Substitutions in an antibody against Venom allergen 3-like

A tryptophan sits on a strand at one side of this site on Venom allergen 3-like, from Myrmicinae ants. Helices and loops complete the surface facing the binder, an antibody Fv.

Target sequence: MPDLTWDNELEEIAQRWVIQCNFGHDQCRDVGRFAVGQNAAIGYSSGENRFTVESFIQSWYDEVALFDRNQVSRYQFDPNTGHYTQVVWADTTTIGCGLINYNSYGWNTKYLVCNYGPSGNWIGQKIYEIKY

Starting antibody: VH: DVQLQESGPSLVKPSQTLSLTCSVTGDEIIAVSQSWIRKFPGNRLEYMGYVTEEGGPSYNPSLKSRISITRDTSKNQYYLDLNSVTTEDTATYYCANKVFDYWGQGTLVTVSA VL: DIVLTQSPATLSVTPGNSVSLSCRASQSYGNGSHWYQQKSHESPRLLIKADGTRASGIPSRFSGSGSGTDFTLSINSVETEDFGMYFCQQYYNGTMTFGGGTKLEIK

Predicted structure:
Amino acid sequence: MPDLTWDNELEEIAQRWVIQCNFGHDQCRDVGRFAVGQNAAIGYSSGENRFTVESFIQSWYDEVALFDRNQVSRYQFDPNTGHYTQVVWADTTTIGCGLINYNSYGWNTKYLVCNYGPSGNWIGQKIYEIKY
Amino acid sequence: DVQLQESGPSLVKPSQTLSLTCSVTGDEIIAVSQSWIRKFPGNRLEYMGYVTEEGGPSYNPSLKSRISITRDTSKNQYYLDLNSVTTEDTATYYCANKVFDYWGQGTLVTVSA
Amino acid sequence: DIVLTQSPATLSVTPGNSVSLSCRASQSYGNGSHWYQQKSHESPRLLIKADGTRASGIPSRFSGSGSGTDFTLSINSVETEDFGMYFCQQYYNGTMTFGGGTKLEIK
């Protein structure tokens, strides 16, 4: 897969969203250049929160265990694999993430949002090229 | 490590609502979709539905008129309500995470007059 | 709707022998099959992922194969701890379907 380039506009939008401390997807994430895809992850700890950005991204990639490779040529929406398909979406070239640490009802909480541009997960489109 | 535990009544009368809680515990918990599955007498498994970490549910169409799956992220709890139960809803009820690598112990619910 | 038909319903085997458990889908969407083990008084445990790889911590004697409508779980040199129920499962169009199960008994 090609490497993603860090995008400061996508990062700023992601950071603006995460500091509200409401887990969910930003409905106003798109930019003038393209539509924006979004992955979110949140982790809780009763002690020191040891989740890393890498561990959250790995949790998105691990959805490959539920993914049907036959959808690569024609994507179907599936919320159980949507994080994975955005991560591997070949036409996506940029990424920007926001991160916050906070306490939520006694939990040491880490919340990551990553914005991807151009957005992946277009129903009926190819996710990436299949090598035979 | 993550543990899932179902709780709720073991006996429910016909026409009532079956309400179960799935509690997620552990040192490090990533919020993920949580599913409910039930196992009937005779060992048949039925997927019931899930709720995403964002709160969006998806239901087995055979149950959609009487099922509700919700969550409370601050408590790491997930809830199943099944309305208008009959004796055919007698089963062991499990919660499981998105990739089915963590399952609860299961709770037997009997629907009987 | 997809129906997953597992056969045989019960399979008796002497420890040390190898077995194959069958899962047949009523139609093909090109999906692989997950496989689960459930021992008495335990919760289901994922054995084989739909891409054919073993789940973490699963012994190498378990393997999955197949494509289209026909899928197989193979257990080489069955051990006494392997008895119990085995279920196949597929994702299809945003839904999940389980097979009826095969009971593996130690002969």

HC and LC mark the antibody's heavy and light chains, each numbered sequentially; residues without a prefix belong to the target. Nothing here is measured: the structures are predictions, and every effect comes from comparing modelled interfaces. Each mutant is judged against the parent sequence, meaning the best design up to that point.

1. HC A31, in CDR-H1, makes a backbone-to-backbone hydrogen bond with the strand residue I42. What does HC A31→G do to affinity? It reduces predicted affinity, so the parent sequence stays. The mutant cannot be placed reliably, leaving its contacts unknown. Glycine has the same backbone groups, but its flexibility may make pairing with the strand more costly.

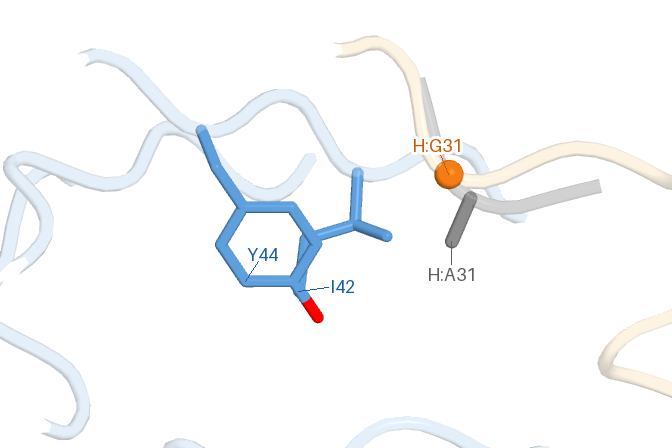
HC A31→G beside target I42 and Y44, with the old side chain gray, the new one orange and target residues blue. Only one of the repeated predictions is pictured each time, with dashes for its possible hydrogen bonds; the text goes by what most predictions agree on, which may be fewer bonds.

2. HC T52, in CDR-H2, just grazes P79. How does HC T52→I look for binding? Poor: predicted binding deteriorates, and the substitution is dropped. The modelled complex is too uncertain to interpret, though a larger side chain lacking the hydroxyl may fit this spot badly.

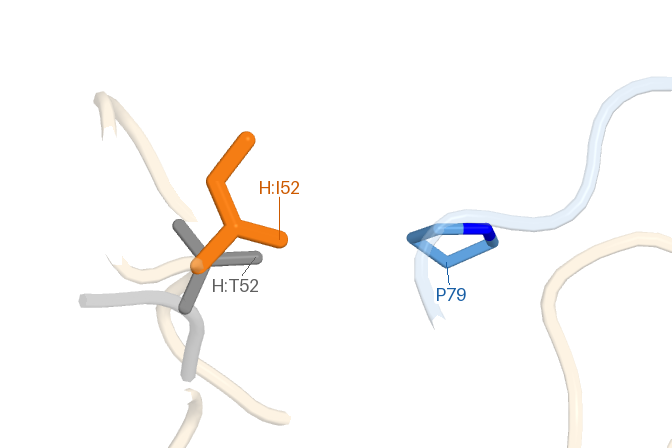
HC T52→I near target P79.

3. LC G30, in CDR-L1, has only faint contact with N70. How does the LC G30→L mutant compare with the parent sequence? It is predicted to bind better and takes over as parent. Leucine rests against N70, and LC N31 gains a hydrogen bond to the F67 backbone. The added side chain probably covers surface that glycine leaves bare.

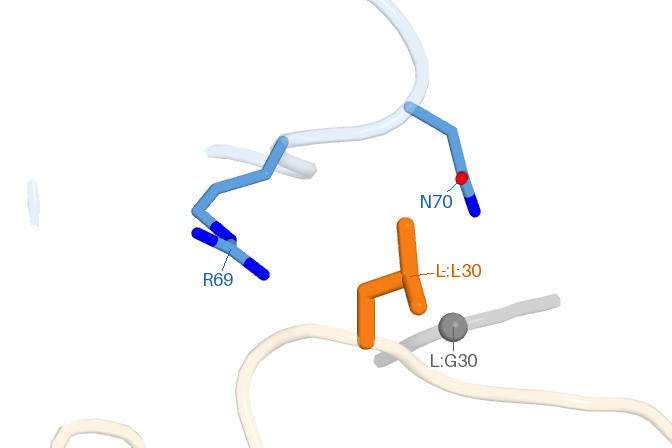
LC G30→L near target R69 and N70, with the old binder laid onto the new pose.

4. HC E53, in CDR-H2, lies against the ring of F23. What happens to affinity with HC E53→D? Predicted affinity falls sharply, and glutamate stays. No dependable structure emerges. Since the charge is unchanged, length probably matters: glutamate's extra methylene may let it lie along the ring while holding its carboxylate clear.

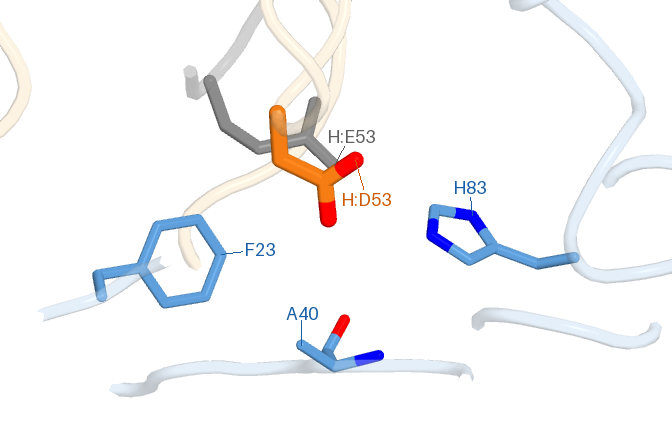
HC E53→D with target F23, A40 and H83.

5. HC I30, in CDR-H1, nestles against F51 and F56. What is the outlook for HC I30→L? Promising: predicted binding improves, and this mutant becomes the parent sequence. Leucine meets the same rings, so the contacts alone do not explain the gain. Branching farther from the backbone may give a better fit to this aromatic patch.

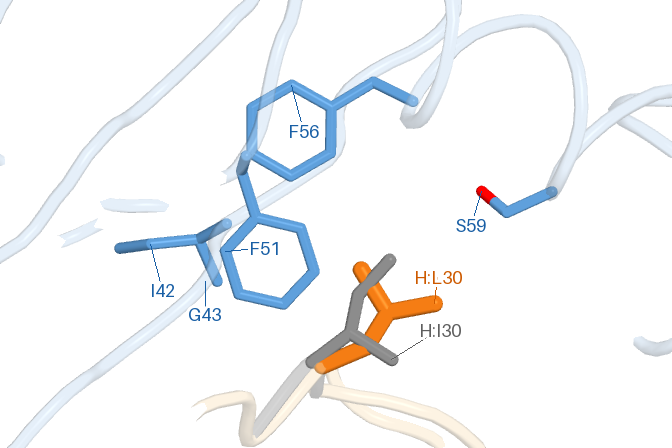
HC I30→L among target I42, G43, F51, F56 and S59.

6. LC N31, in CDR-L1, hydrogen-bonds to the F67 backbone. Where does LC N31→I stand against the parent sequence? It matches it closely in predicted affinity and is not adopted. Isoleucine leans on D68 instead, and the backbone of framework residue HC S74 loses a hydrogen bond to W107. The bond to F67 seems dispensable.

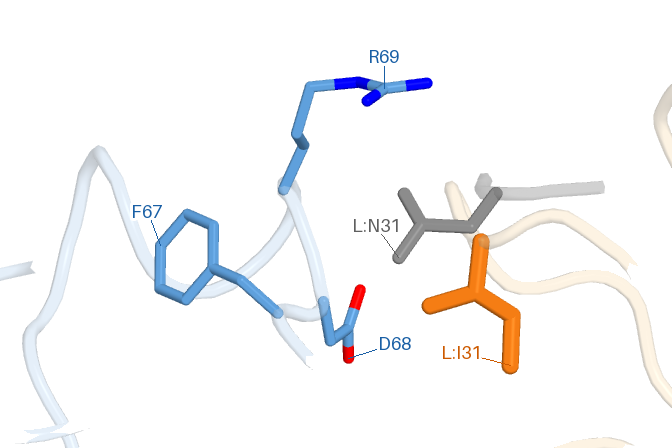
LC N31→I beside target F67, D68 and R69.

7. HC I29, in CDR-H1, pairs its backbone with Y44 and touches Y44 and W107 with its side chain. HC K98, in CDR-H3, forms a salt bridge with E63 and contacts L66 and N80. What do HC I29→L and HC K98→Y together do to affinity? They lower it in the prediction, and neither is kept. Leucine retains the backbone bond and W107 contact, but tyrosine finds no lasting partner. Nearby CDR-H1 residues gain backbone bonds, while those from HC S74 to W107 and LC Y91 to N80 disappear. The lost salt bridge is a plausible cause, though the substitutions cannot be separated here.

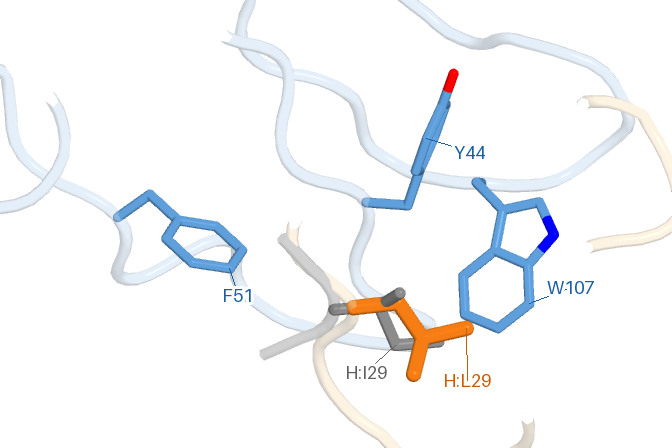
HC I29→L with target Y44, F51 and W107.

8. HC I29 still sits against Y44 and W107. How does HC I29→F look for binding? Unfavorable: predicted binding weakens, and isoleucine remains. Phenylalanine keeps these contacts and the backbone pairing. HC D27 gains a backbone bond to S46, while HC S74 loses its bond to W107. The contacts give no clear explanation, but a ring may be too bulky here.

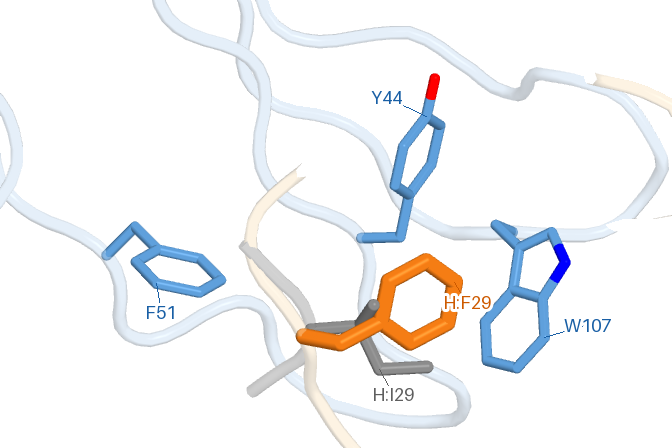
HC I29→F with target Y44, F51 and W107.

9. HC D27, in CDR-H1, hydrogen-bonds to S45 through its backbone. How does the HC D27→T mutant compare with the parent sequence? It falls short in predicted affinity and is set aside. The S45 bond survives, but the HC I29 side chain slips off Y44. Threonine's branch close to the backbone may disturb the loop's shape.

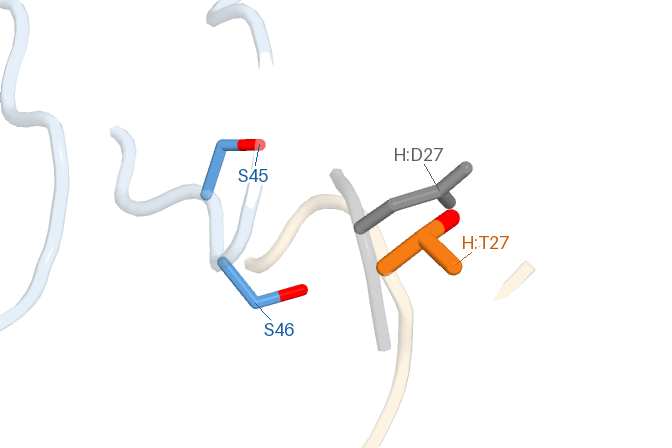
HC D27→T near target S45 and S46.

10. HC Y50, in CDR-H2, lies across P79 and N80. What does HC Y50→I do to affinity? It reduces predicted affinity, so tyrosine stays. Isoleucine loses P79 and hardly reaches N80, and HC S33 loses its hydrogen bond to N80, amid gains and losses elsewhere. A flat ring often stacks well on proline, which isoleucine probably cannot imitate.

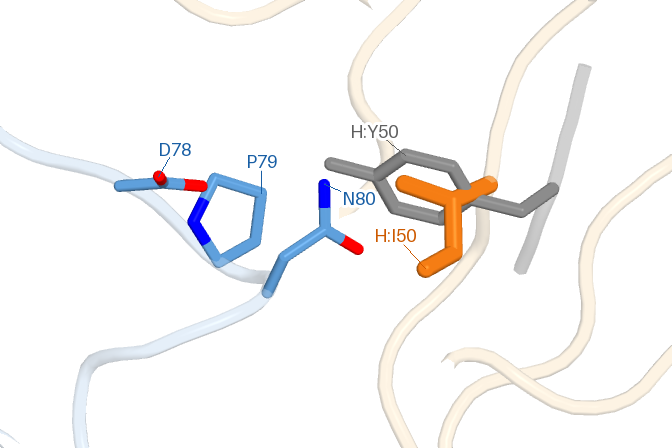
HC Y50→I with target D78, P79 and N80.

11. HC V99, in CDR-H3, touches L66, while LC G32, in CDR-L1, has no consistent partner. How do HC V99→L and LC G32→S look as a pair? Encouraging: predicted binding improves, and both enter the parent sequence. Leucine reaches D62 as well as L66, whereas serine stays out of regular contact. Fuller coverage of the helix may help, but serine could also steady its loop, so neither earns the credit alone.

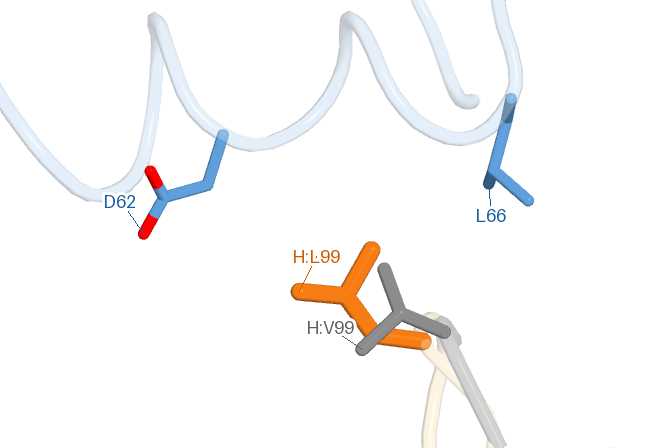
HC V99→L against target D62 and L66.

12. LC N31 retains its hydrogen bond to the F67 backbone. How does LC N31→D measure up to the parent sequence? It is about level in predicted affinity, and asparagine stays. Aspartate makes no persistent contact, but the LC Y29 backbone bonds to N70 and LC L30 meets D68. These neighbors may compensate, and the position again appears tolerant.

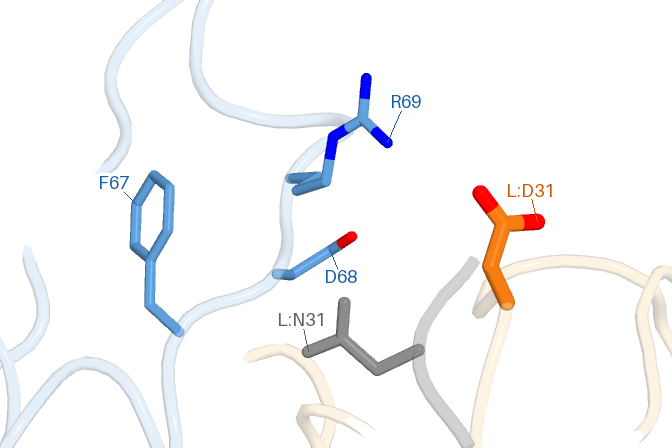
LC N31→D beside target F67, D68 and R69.

13. HC K98 runs past L66 and N80 and pairs its charge with E63. What does HC K98→A do to affinity? It lowers predicted affinity and is discarded. Alanine only brushes L66, and new LC contacts with A65, D68 and N70 do not make up the difference. Lysine probably contributes both its positive tip and its long hydrocarbon stem.

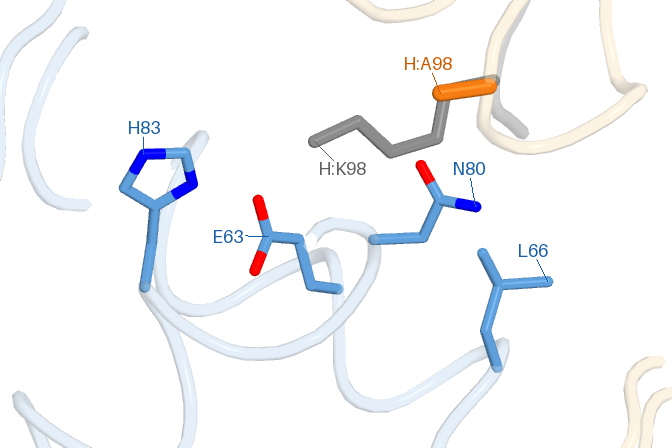
HC K98→A with target E63, L66, N80 and H83.

14. HC D27 meets S45 through a backbone hydrogen bond. What is the outlook for HC D27→N? Unremarkable, with predicted binding essentially unchanged and the parent sequence retained. The bond persists. Asparagine keeps aspartate's shape without its charge, suggesting that threonine's shortfall comes from shape.

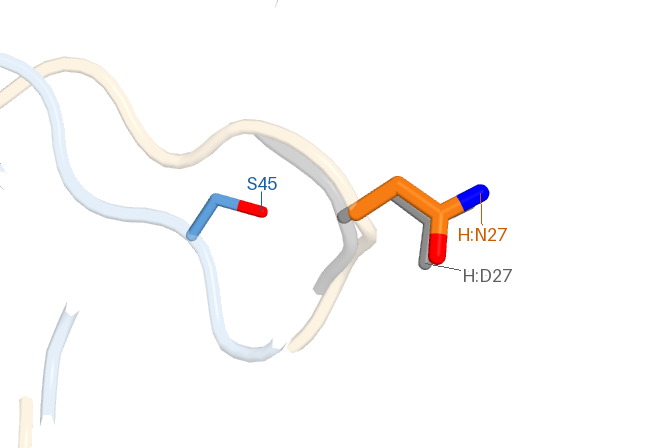
HC D27→N near target S45.

15. HC Y50 still covers P79 and N80. How does the HC Y50→T mutant compare with the parent sequence? It is predicted to bind less well and is not kept. Threonine scarcely meets N80, HC T52 leaves P79, and HC K98 leaves L66 and N80, although the LC gains some contacts. With both nonpolar and polar replacements losing ground, the ring's size and flatness probably matter.

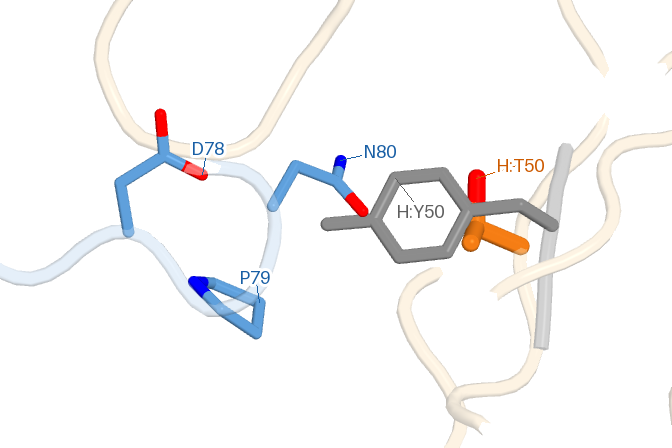
HC Y50→T with target D78, P79 and N80.

16. HC I29 now touches W107 and keeps its backbone pairing with Y44. What does HC I29→V do to affinity? It leaves predicted affinity about where it is, so isoleucine stays. Valine preserves both interactions and adds side-chain contact with Y44. A compact residue branched like isoleucine seems sufficient.

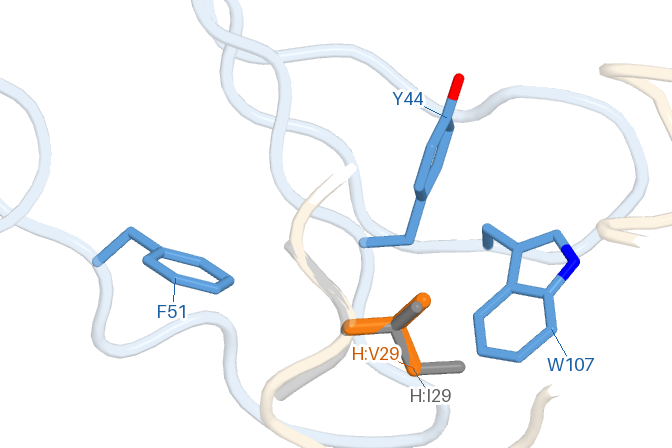
HC I29→V with target Y44, F51 and W107.

17. HC G26, in CDR-H1, lightly skims S46 and W107. How does HC G26→Q look for binding? Neutral: predicted binding hardly moves, and glycine is retained. Glutamine finds no regular partner, though HC D27 gains a backbone bond to S46. The new side chain probably points into solvent.

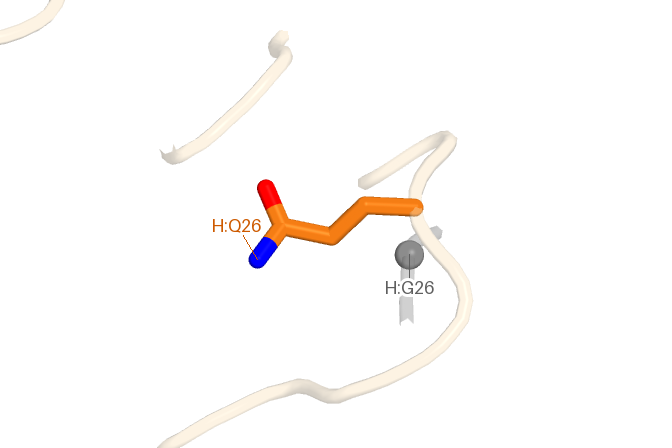
HC G26→Q, with no target residue close enough to be drawn.

The best design is the mutant from trial 11, carrying HC I30→L, HC V99→L, LC G30→L and LC G32→S. It is predicted to bind far better than the starting antibody, and its interface is modelled with confidence.

Final antibody: VH: DVQLQESGPSLVKPSQTLSLTCSVTGDEILAVSQSWIRKFPGNRLEYMGYVTEEGGPSYNPSLKSRISITRDTSKNQYYLDLNSVTTEDTATYYCANKLFDYWGQGTLVTVSA VL: DIVLTQSPATLSVTPGNSVSLSCRASQSYLNSSHWYQQKSHESPRLLIKADGTRASGIPSRFSGSGSGTDFTLSINSVETEDFGMYFCQQYYNGTMTFGGGTKLEIK

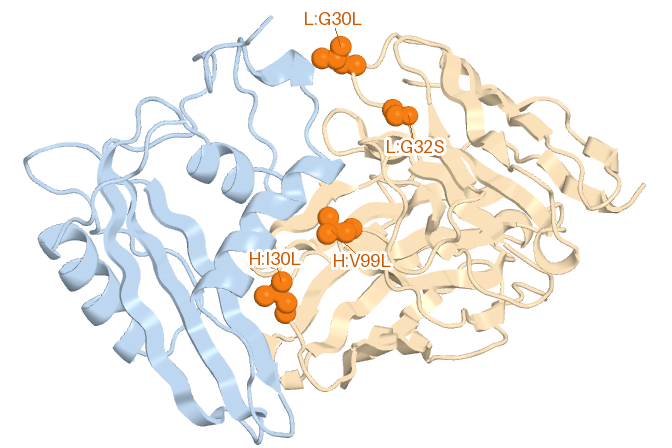
The whole final complex, with the target pale blue, the binder pale orange and side chains that differ from the start as orange spheres.

The predictions favor a CDR-H1 whose backbone bonds to the target strand at I42, Y44 and S45. Along it, they prefer aspartate or asparagine at HC 27, isoleucine or valine at HC 29 beside W107, leucine at HC 30 against F51 and F56, and alanine at HC 31. In CDR-H2, they favor tyrosine at HC 50 over P79 and N80, threonine at HC 52, and especially glutamate over aspartate at HC 53 beside F23. The helix bearing E63 and L66 is best served by lysine at HC 98 and by leucine at HC 99, the latter tested only alongside serine at LC 32. Leucine at LC 30 adds coverage near R69 and N70, while LC 31 and HC 26 tolerate the changes tried.

On these predictions, the things to avoid are shortening HC E53, removing the HC Y50 ring or the HC K98 side chain, and placing threonine at HC 27, phenylalanine at HC 29, glycine at HC 31 or isoleucine at HC 52.